The site on the aldehyde-activating protein from Sorangium cellulosum posed a problem of mixed chemistry. Its strands offered methionine, leucine and valine side chains, while the surrounding loops set tryptophans among acidic groups and exposed backbone. A binder had to cover the greasy surfaces while finding partners for the polar groups beside them.

Target sequence: MTVKTYRASCMCKKVQFEVDVDLSKGTTRCNCTSCVKRRWWGVMVKPGHLRPIAGESELVKLGNSKGPGGFCKHCGIVAYAFGEAAEWNDGDYYSVNVATLDGLSPEERAAIPIMYLDGLHDTWAPLEASDQTRYL

The starting design was a helical minibinder of 87 residues: GEQARLAKQARLNQQFINLVENIRQYIQKNQDKFSVSDPIFLKKSLVNLHKKYKKEPGVLVPYIEHWLMQIYHHLERIEARIKAREQ

The two are predicted to dock like this:
């Protein structure tokens, strides 16, 4: 319902950060090959709503990313990725791996709304409930 | 009151989702028939919709912005393919 501040970390805890986000407003997953292989589950936040605490230098950038982020070189967990301002958005942003958010019970995690998108077929259609797990 | 405000936000959010879905379905059904002007026009339409609904408090939510991003990038790829074909 409201924005909360979450501590977040990779598996080995060498990468630590904070995220301000209202998870009840939704998150995304995609069935494209990259997202399936990475097990990516993401939410977008503005730059002031993600704050590194420790280990940002341990992150290895993904692809041609121009900003901070990536996966922890020690445990392999993708933490966050930076996105630059473009004409379709209102400025720079972070995409954050929701799995890195600490302090969520299994019940709270299960309640997070997810929009599943069909990137595999490049349609970007929301997936029907019967198809959501078939491609994950 | 607050209930009226939340109902308005939900209604506008649903209107926005429906408009984006209409554009996405149009792309899916017609992209093989596009000229270069079609993806250019549709990209401008998405940007204009985003700007309009961004002005409404509580309407745009993070997962919808990710959805818009993916549709916009799809249109960029369509435009590039048409331009390459016409060269």

Every structure and every outcome described here was computed, and none was measured. Each round made one change to the baseline, the best design up to that point.

## Round 1: position 50

Changing histidine 50 to arginine, in the binder's second helix, improved predicted binding. The histidine had simply rested against the target's Asn89. Arginine kept that contact and added a hydrogen bond to the backbone of Trp88 and a salt bridge with Asp90. Its long, positively charged side chain suited this acidic loop, and the gains apparently outweighed the nearby like charge of the target's Lys46. Arg50 entered the baseline.

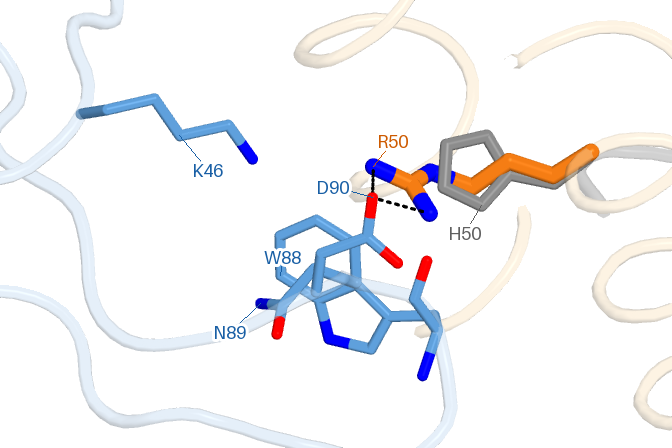
Histidine 50 (gray, the old side chain) to arginine (orange, the new one), with the target's Lys46, Trp88, Asn89 and Asp90 in blue. Throughout, dashed lines are the polar contacts of just the one model drawn; the text goes by what most predictions agree on, which may be fewer bonds.

## Round 2: position 24

Arginine 24 to glutamine, in the first helix, was strongly disfavored by the calculation. The arginine had hydrogen-bonded to the backbone of the target's Thr123 while lying against Trp124 and Ala125. With glutamine the binder could not be placed reliably, so there were no new contacts to read. Glutamine can donate hydrogen bonds, but perhaps lacked the reach or charge needed here. Arg24 stayed.

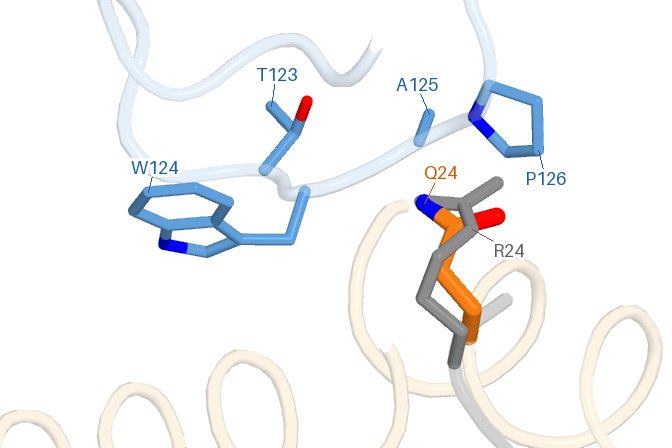
Arginine 24 to glutamine, beside target residues Thr123, Trp124, Ala125 and Pro126.

## Round 3: position 69

Methionine 69 to isoleucine, in the third helix, gave a poorer predicted binder. Methionine had leaned on the target's Trp88 and Tyr93. Isoleucine touched both and also Met44, and the binder's Tyr72 picked up a contact with Glu87, so the contacts alone did not explain the decline. A flexible chain may have fitted the aromatic rings better than a branched one. Met69 was kept.

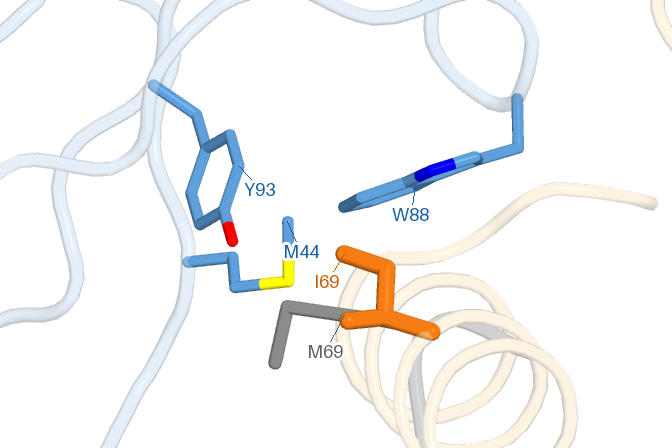
Methionine 69 to isoleucine, with the target's Met44, Trp88 and Tyr93.

## Round 4: position 24

With arginine 24 changed to tyrosine, the design ranked far lower. As with glutamine, no trustworthy arrangement of the complex emerged. A rigid, neutral ring presumably could not follow arginine's path along the target's Trp124 and Ala125 while also bonding to the Thr123 backbone. The change was discarded.

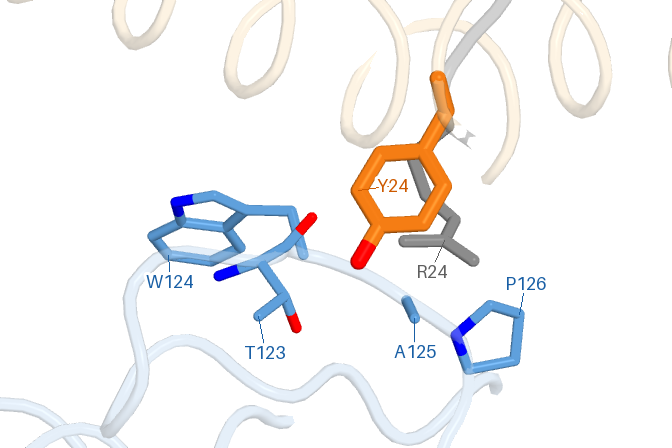
Arginine 24 to tyrosine, shown against the target loop from Thr123 to Pro126.

## Round 5: position 67

Predicted binding was greatly reduced by changing tryptophan 67 to tyrosine in the third helix. The tryptophan had covered the target's Met115, Leu117 and Pro126 and formed a hydrogen bond with the backbone of Trp124. The tyrosine variant had no dependable docked structure. Aromatic character alone seemed insufficient, probably because the indole supplied both a broad face and a well-placed NH. Trp67 remained.

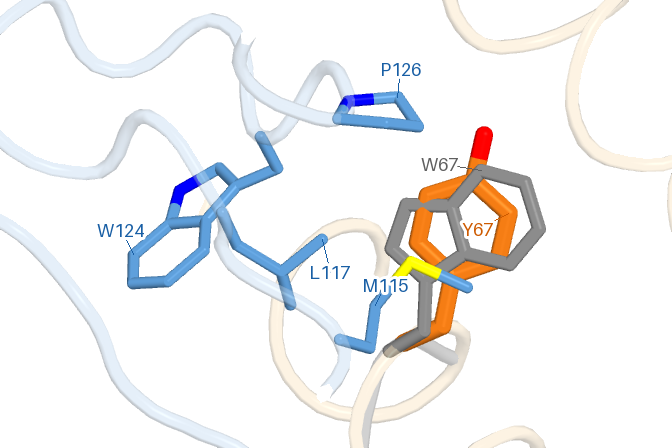
Tryptophan 67 to tyrosine, among the target's Met115, Leu117, Trp124 and Pro126.

## Round 6: position 66

Histidine 66 to glutamate, also in the third helix, was favored by the calculation. In the baseline the histidine lay against the target's Thr28 and Met44, and glutamate did the same, with no new hydrogen bond or salt bridge. The contacts therefore left the gain unexplained, although glutamate's greater preference for helices may have helped. Glu66 was carried forward alongside Arg50.

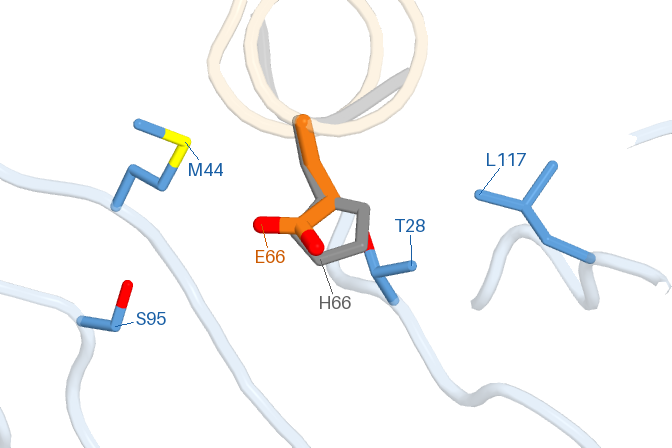
Histidine 66 to glutamate, with target residues Thr28, Met44, Ser95 and Leu117.

## Round 7: position 63

The change of tyrosine 63 to proline produced a much better predicted binder. Both residues met the target's Lys25, Gly26 and Met115, but with proline in place the binder's neighboring Ile64 also reached Met115. Position 63 lies in the first turn of the third helix, where proline is readily accommodated. Its compact ring may have steadied that turn and let the helix settle closer to the target. Pro63 joined the baseline.

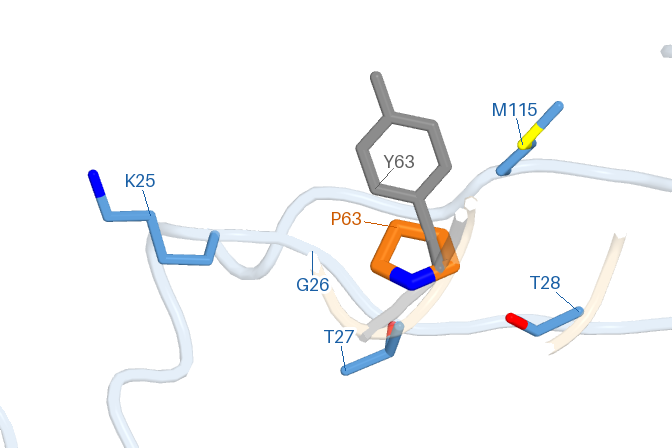
Tyrosine 63 to proline, near the target's Lys25, Gly26, Thr27, Thr28 and Met115.

## Round 8: position 74

Histidine 74 to lysine, farther along the third helix, left predicted binding essentially unchanged. Histidine had hydrogen-bonded to both the side chain and the backbone of the target's Asp122, and had touched Trp124. Lysine kept all but the side-chain bond, while the binder's Arg24 lost touch with Trp124. A positive charge near the aspartate may have offset these losses. The baseline retained His74.

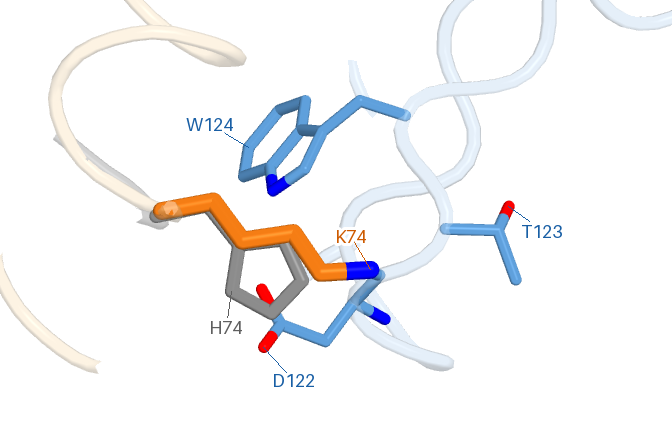
Histidine 74 to lysine, next to the target's Asp122, Thr123 and Trp124.

## Round 9: position 61

After valine 61 was changed to aspartate, in the loop before the third helix, the design ranked about level with the baseline. Like valine, aspartate touched the target's Lys25, but the opposite charges formed no salt bridge. The binder's Glu65 also lost its contact with Met44. The position appeared to tolerate either a nonpolar or an acidic side chain, and Val61 was left in place.

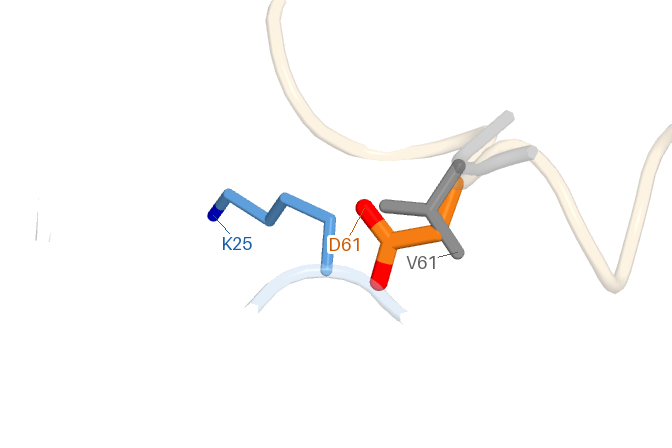
Valine 61 to aspartate, with the target's Lys25.

## Round 10: position 63

Proline 63 to asparagine was predicted to bind worse. Asparagine kept proline's contacts with the target's Gly26 and Met115, exchanged Lys25 for Thr27, and made no hydrogen bond to the target. Since both the bulky tyrosine and the small asparagine fell short of proline, size alone seemed an unlikely explanation. Proline's constrained backbone and nonpolar ring were more plausible advantages, and it was retained.

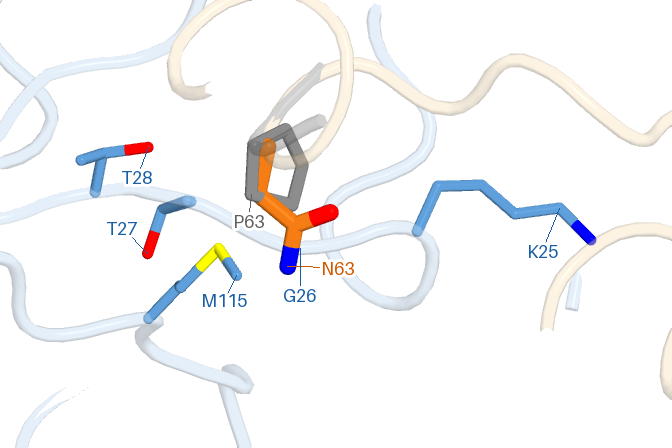
Proline 63 to asparagine, alongside target residues Lys25 through Thr28 and Met115.

## Round 11: position 24

Changing arginine 24 to valine reduced predicted binding. Valine reached only the target's Ala125, giving up the contact with Trp124 and the backbone bond to Thr123, which a hydrocarbon side chain cannot make. The binder's Tyr72 gained a contact with Glu87, evidently too little to compensate. The baseline kept its arginine.

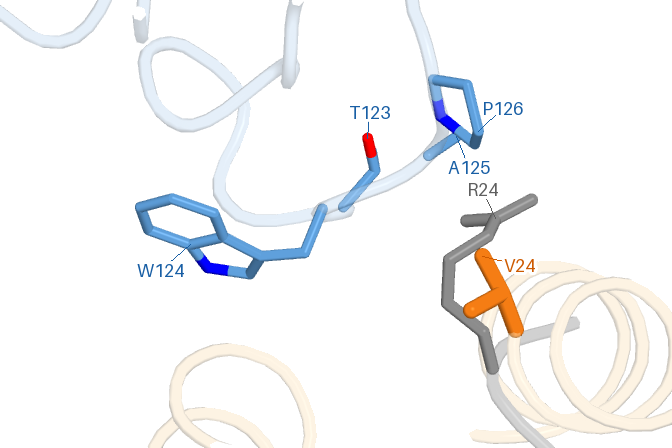
Arginine 24 to valine, facing the target's Thr123, Trp124, Ala125 and Pro126.

## Round 12: position 54

Lysine 54 to glutamine, in the second helix, was neither favored nor disfavored by the calculation. The lysine had formed a salt bridge with the target's Asp90, which glutamine only grazed. The bridge thus appeared dispensable, possibly because the binder's Arg50 already paired with the same aspartate. With nothing gained, Lys54 stayed.

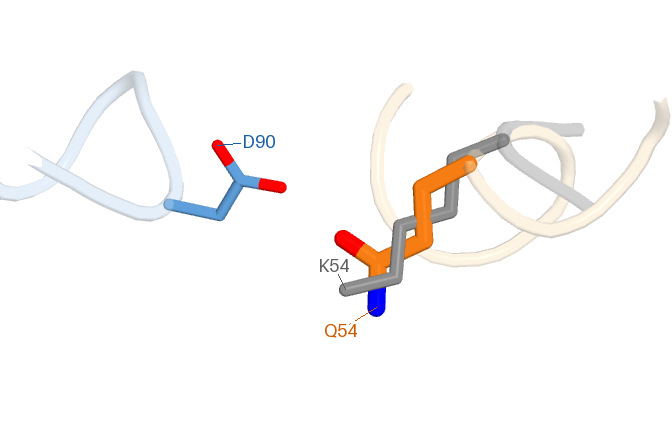
Lysine 54 to glutamine, with the target's Asp90.

## Round 13: position 72

Predicted binding was about the same when tyrosine 72, in the third helix, was changed to histidine. Each ring rested against the target's Trp88. The smaller ring seemed adequate for that job, suggesting that tyrosine's extra bulk and hydroxyl contributed little in this baseline. The change was not adopted.

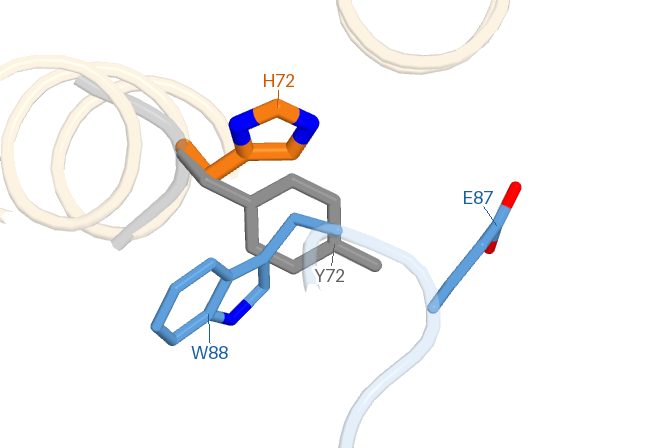
Tyrosine 72 to histidine, beside the target's Glu87 and Trp88.

## Round 14: position 24

Arginine 24 to threonine ranked lower than the baseline. Threonine only brushed the target's Thr123, Trp124 and Ala125, and its hydroxyl did not replace arginine's backbone bond. The binder's Tyr72 again picked up Glu87. Together with the glutamine, tyrosine and valine results, this suggested that the position needed arginine's combination of length, flexibility and a charged hydrogen-bond donor. Arg24 was retained.

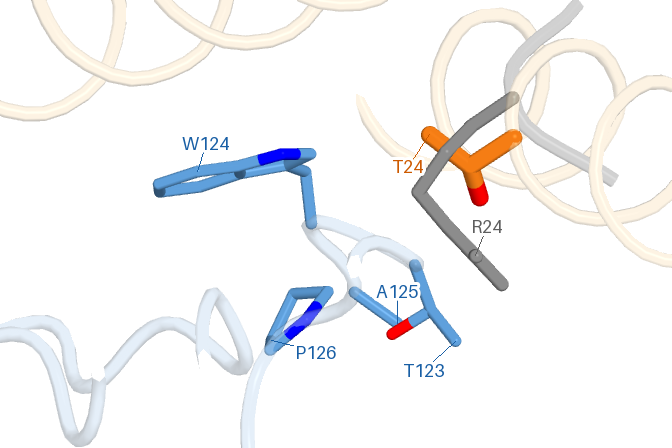
Arginine 24 to threonine, with the target segment from Thr123 to Pro126.

## Round 15: position 21

The change of glutamate 21 to lysine, in the first helix, made a far poorer predicted binder. Glutamate had only skimmed the target's Pro126, and lysine made no lasting contact with the target. More telling, the binder's Arg24 lost its bond to the Thr123 backbone, although Tyr72 gained a contact with Glu87. Glu21 sits about one helical turn from Arg24 and may have held it in position, whereas lysine would tend to repel it. The baseline kept Glu21.

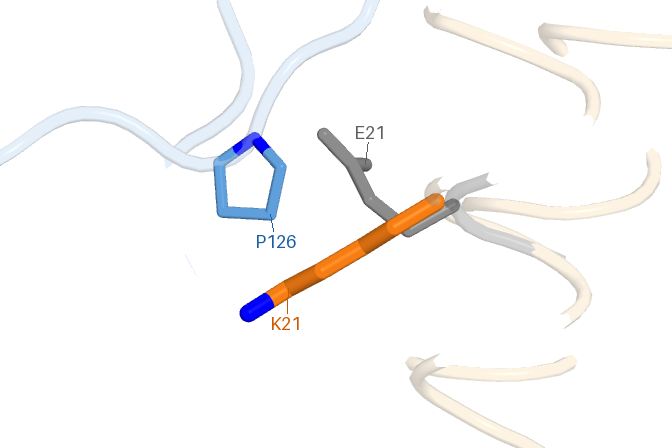
Glutamate 21 to lysine, near the target's Pro126.

## Round 16: position 67

Tryptophan 67 to valine was predicted to bind much worse. Valine touched only the target's Leu117, losing Met115, Pro126 and the backbone bond to Trp124. The damage spread through the binder: Ile64 left Met115, and His74 lost both its bond to the Asp122 side chain and its contact with Trp124.

New contacts appeared, with the binder's Arg24 bonding to the Trp124 backbone and its Pro62 and Pro63 meeting Lys25 and Thr27, respectively. These looked like an interface shifting around a missing anchor. As with tyrosine, a smaller side chain seemed unable to stand in for the indole, and Trp67 stayed.

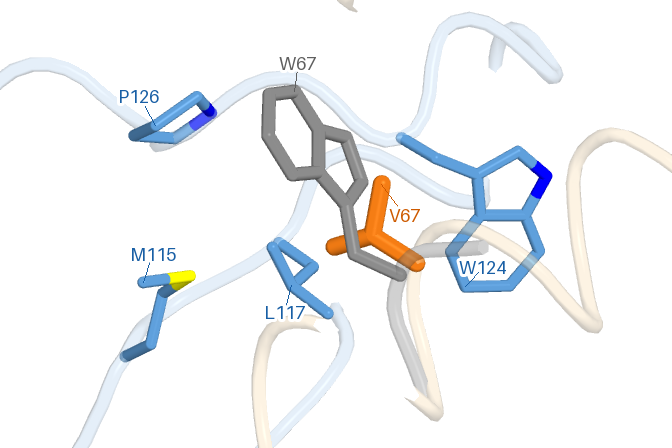
Tryptophan 67 to valine, with target residues Met115, Leu117, Trp124 and Pro126.

## Round 17: position 54

Lysine 54 to arginine made no appreciable difference to predicted binding. Arginine formed a salt bridge with the target's Asp90, just as lysine had. Since glutamine had done about as well without one, the position seemed to have little influence. Lys54 was kept.

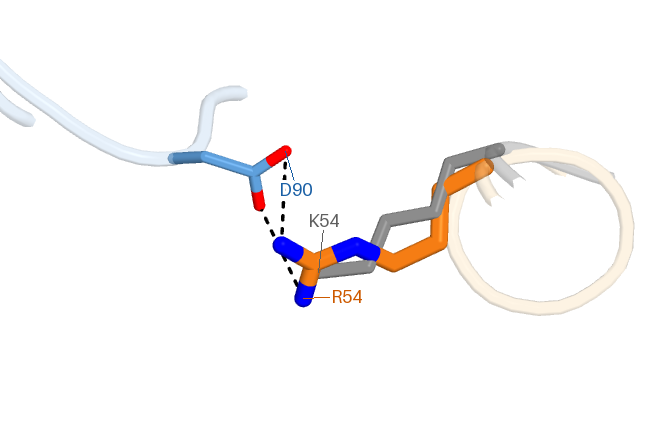
Lysine 54 to arginine, next to the target's Asp90.

## The final design

The best design was the baseline reached in round 7, carrying histidine 50 to arginine, tyrosine 63 to proline and histidine 66 to glutamate. It was predicted to bind far better than the starting design, and its interface was modelled with confidence.

Final sequence: GEQARLAKQARLNQQFINLVENIRQYIQKNQDKFSVSDPIFLKKSLVNLRKKYKKEPGVLVPPIEEWLMQIYHHLERIEARIKAREQ

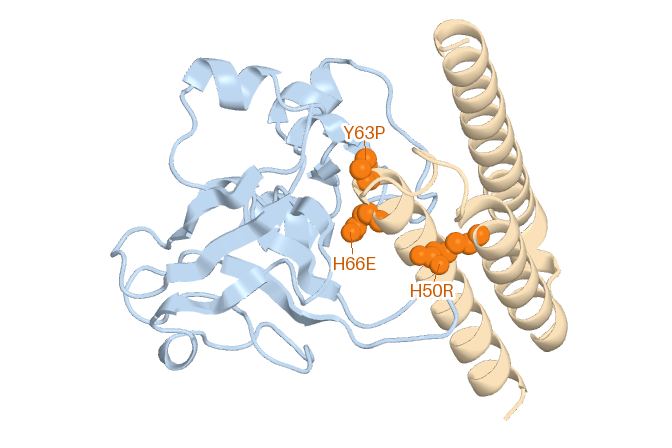
The final complex, with the target in pale blue, the binder in pale orange and the side chains that differ from the start as orange spheres.

## What this target wants

The predictions favored a binder anchored on the target's Met115, Leu117 and the loop from Asp122 to Pro126. That called for tryptophan at binder position 67, covering the nonpolar patch while bonding to the backbone, and arginine at 24, reaching the backbone of the same loop. Glutamate at 21 mattered too, probably by supporting that arginine.

Elsewhere on the binder, the calculation preferred arginine at 50 for the target's Trp88 to Asp90 loop, proline at 63 against Gly26 and Met115, glutamate over histidine at 66, and methionine over isoleucine at 69. Binder positions 54, 61, 72 and 74 tolerated the alternatives tried, though none brought a predicted gain.

The changes to avoid, by these predictions, were smaller side chains at 67, short or neutral ones at 24, lysine at 21, and tyrosine or asparagine in place of proline at 63.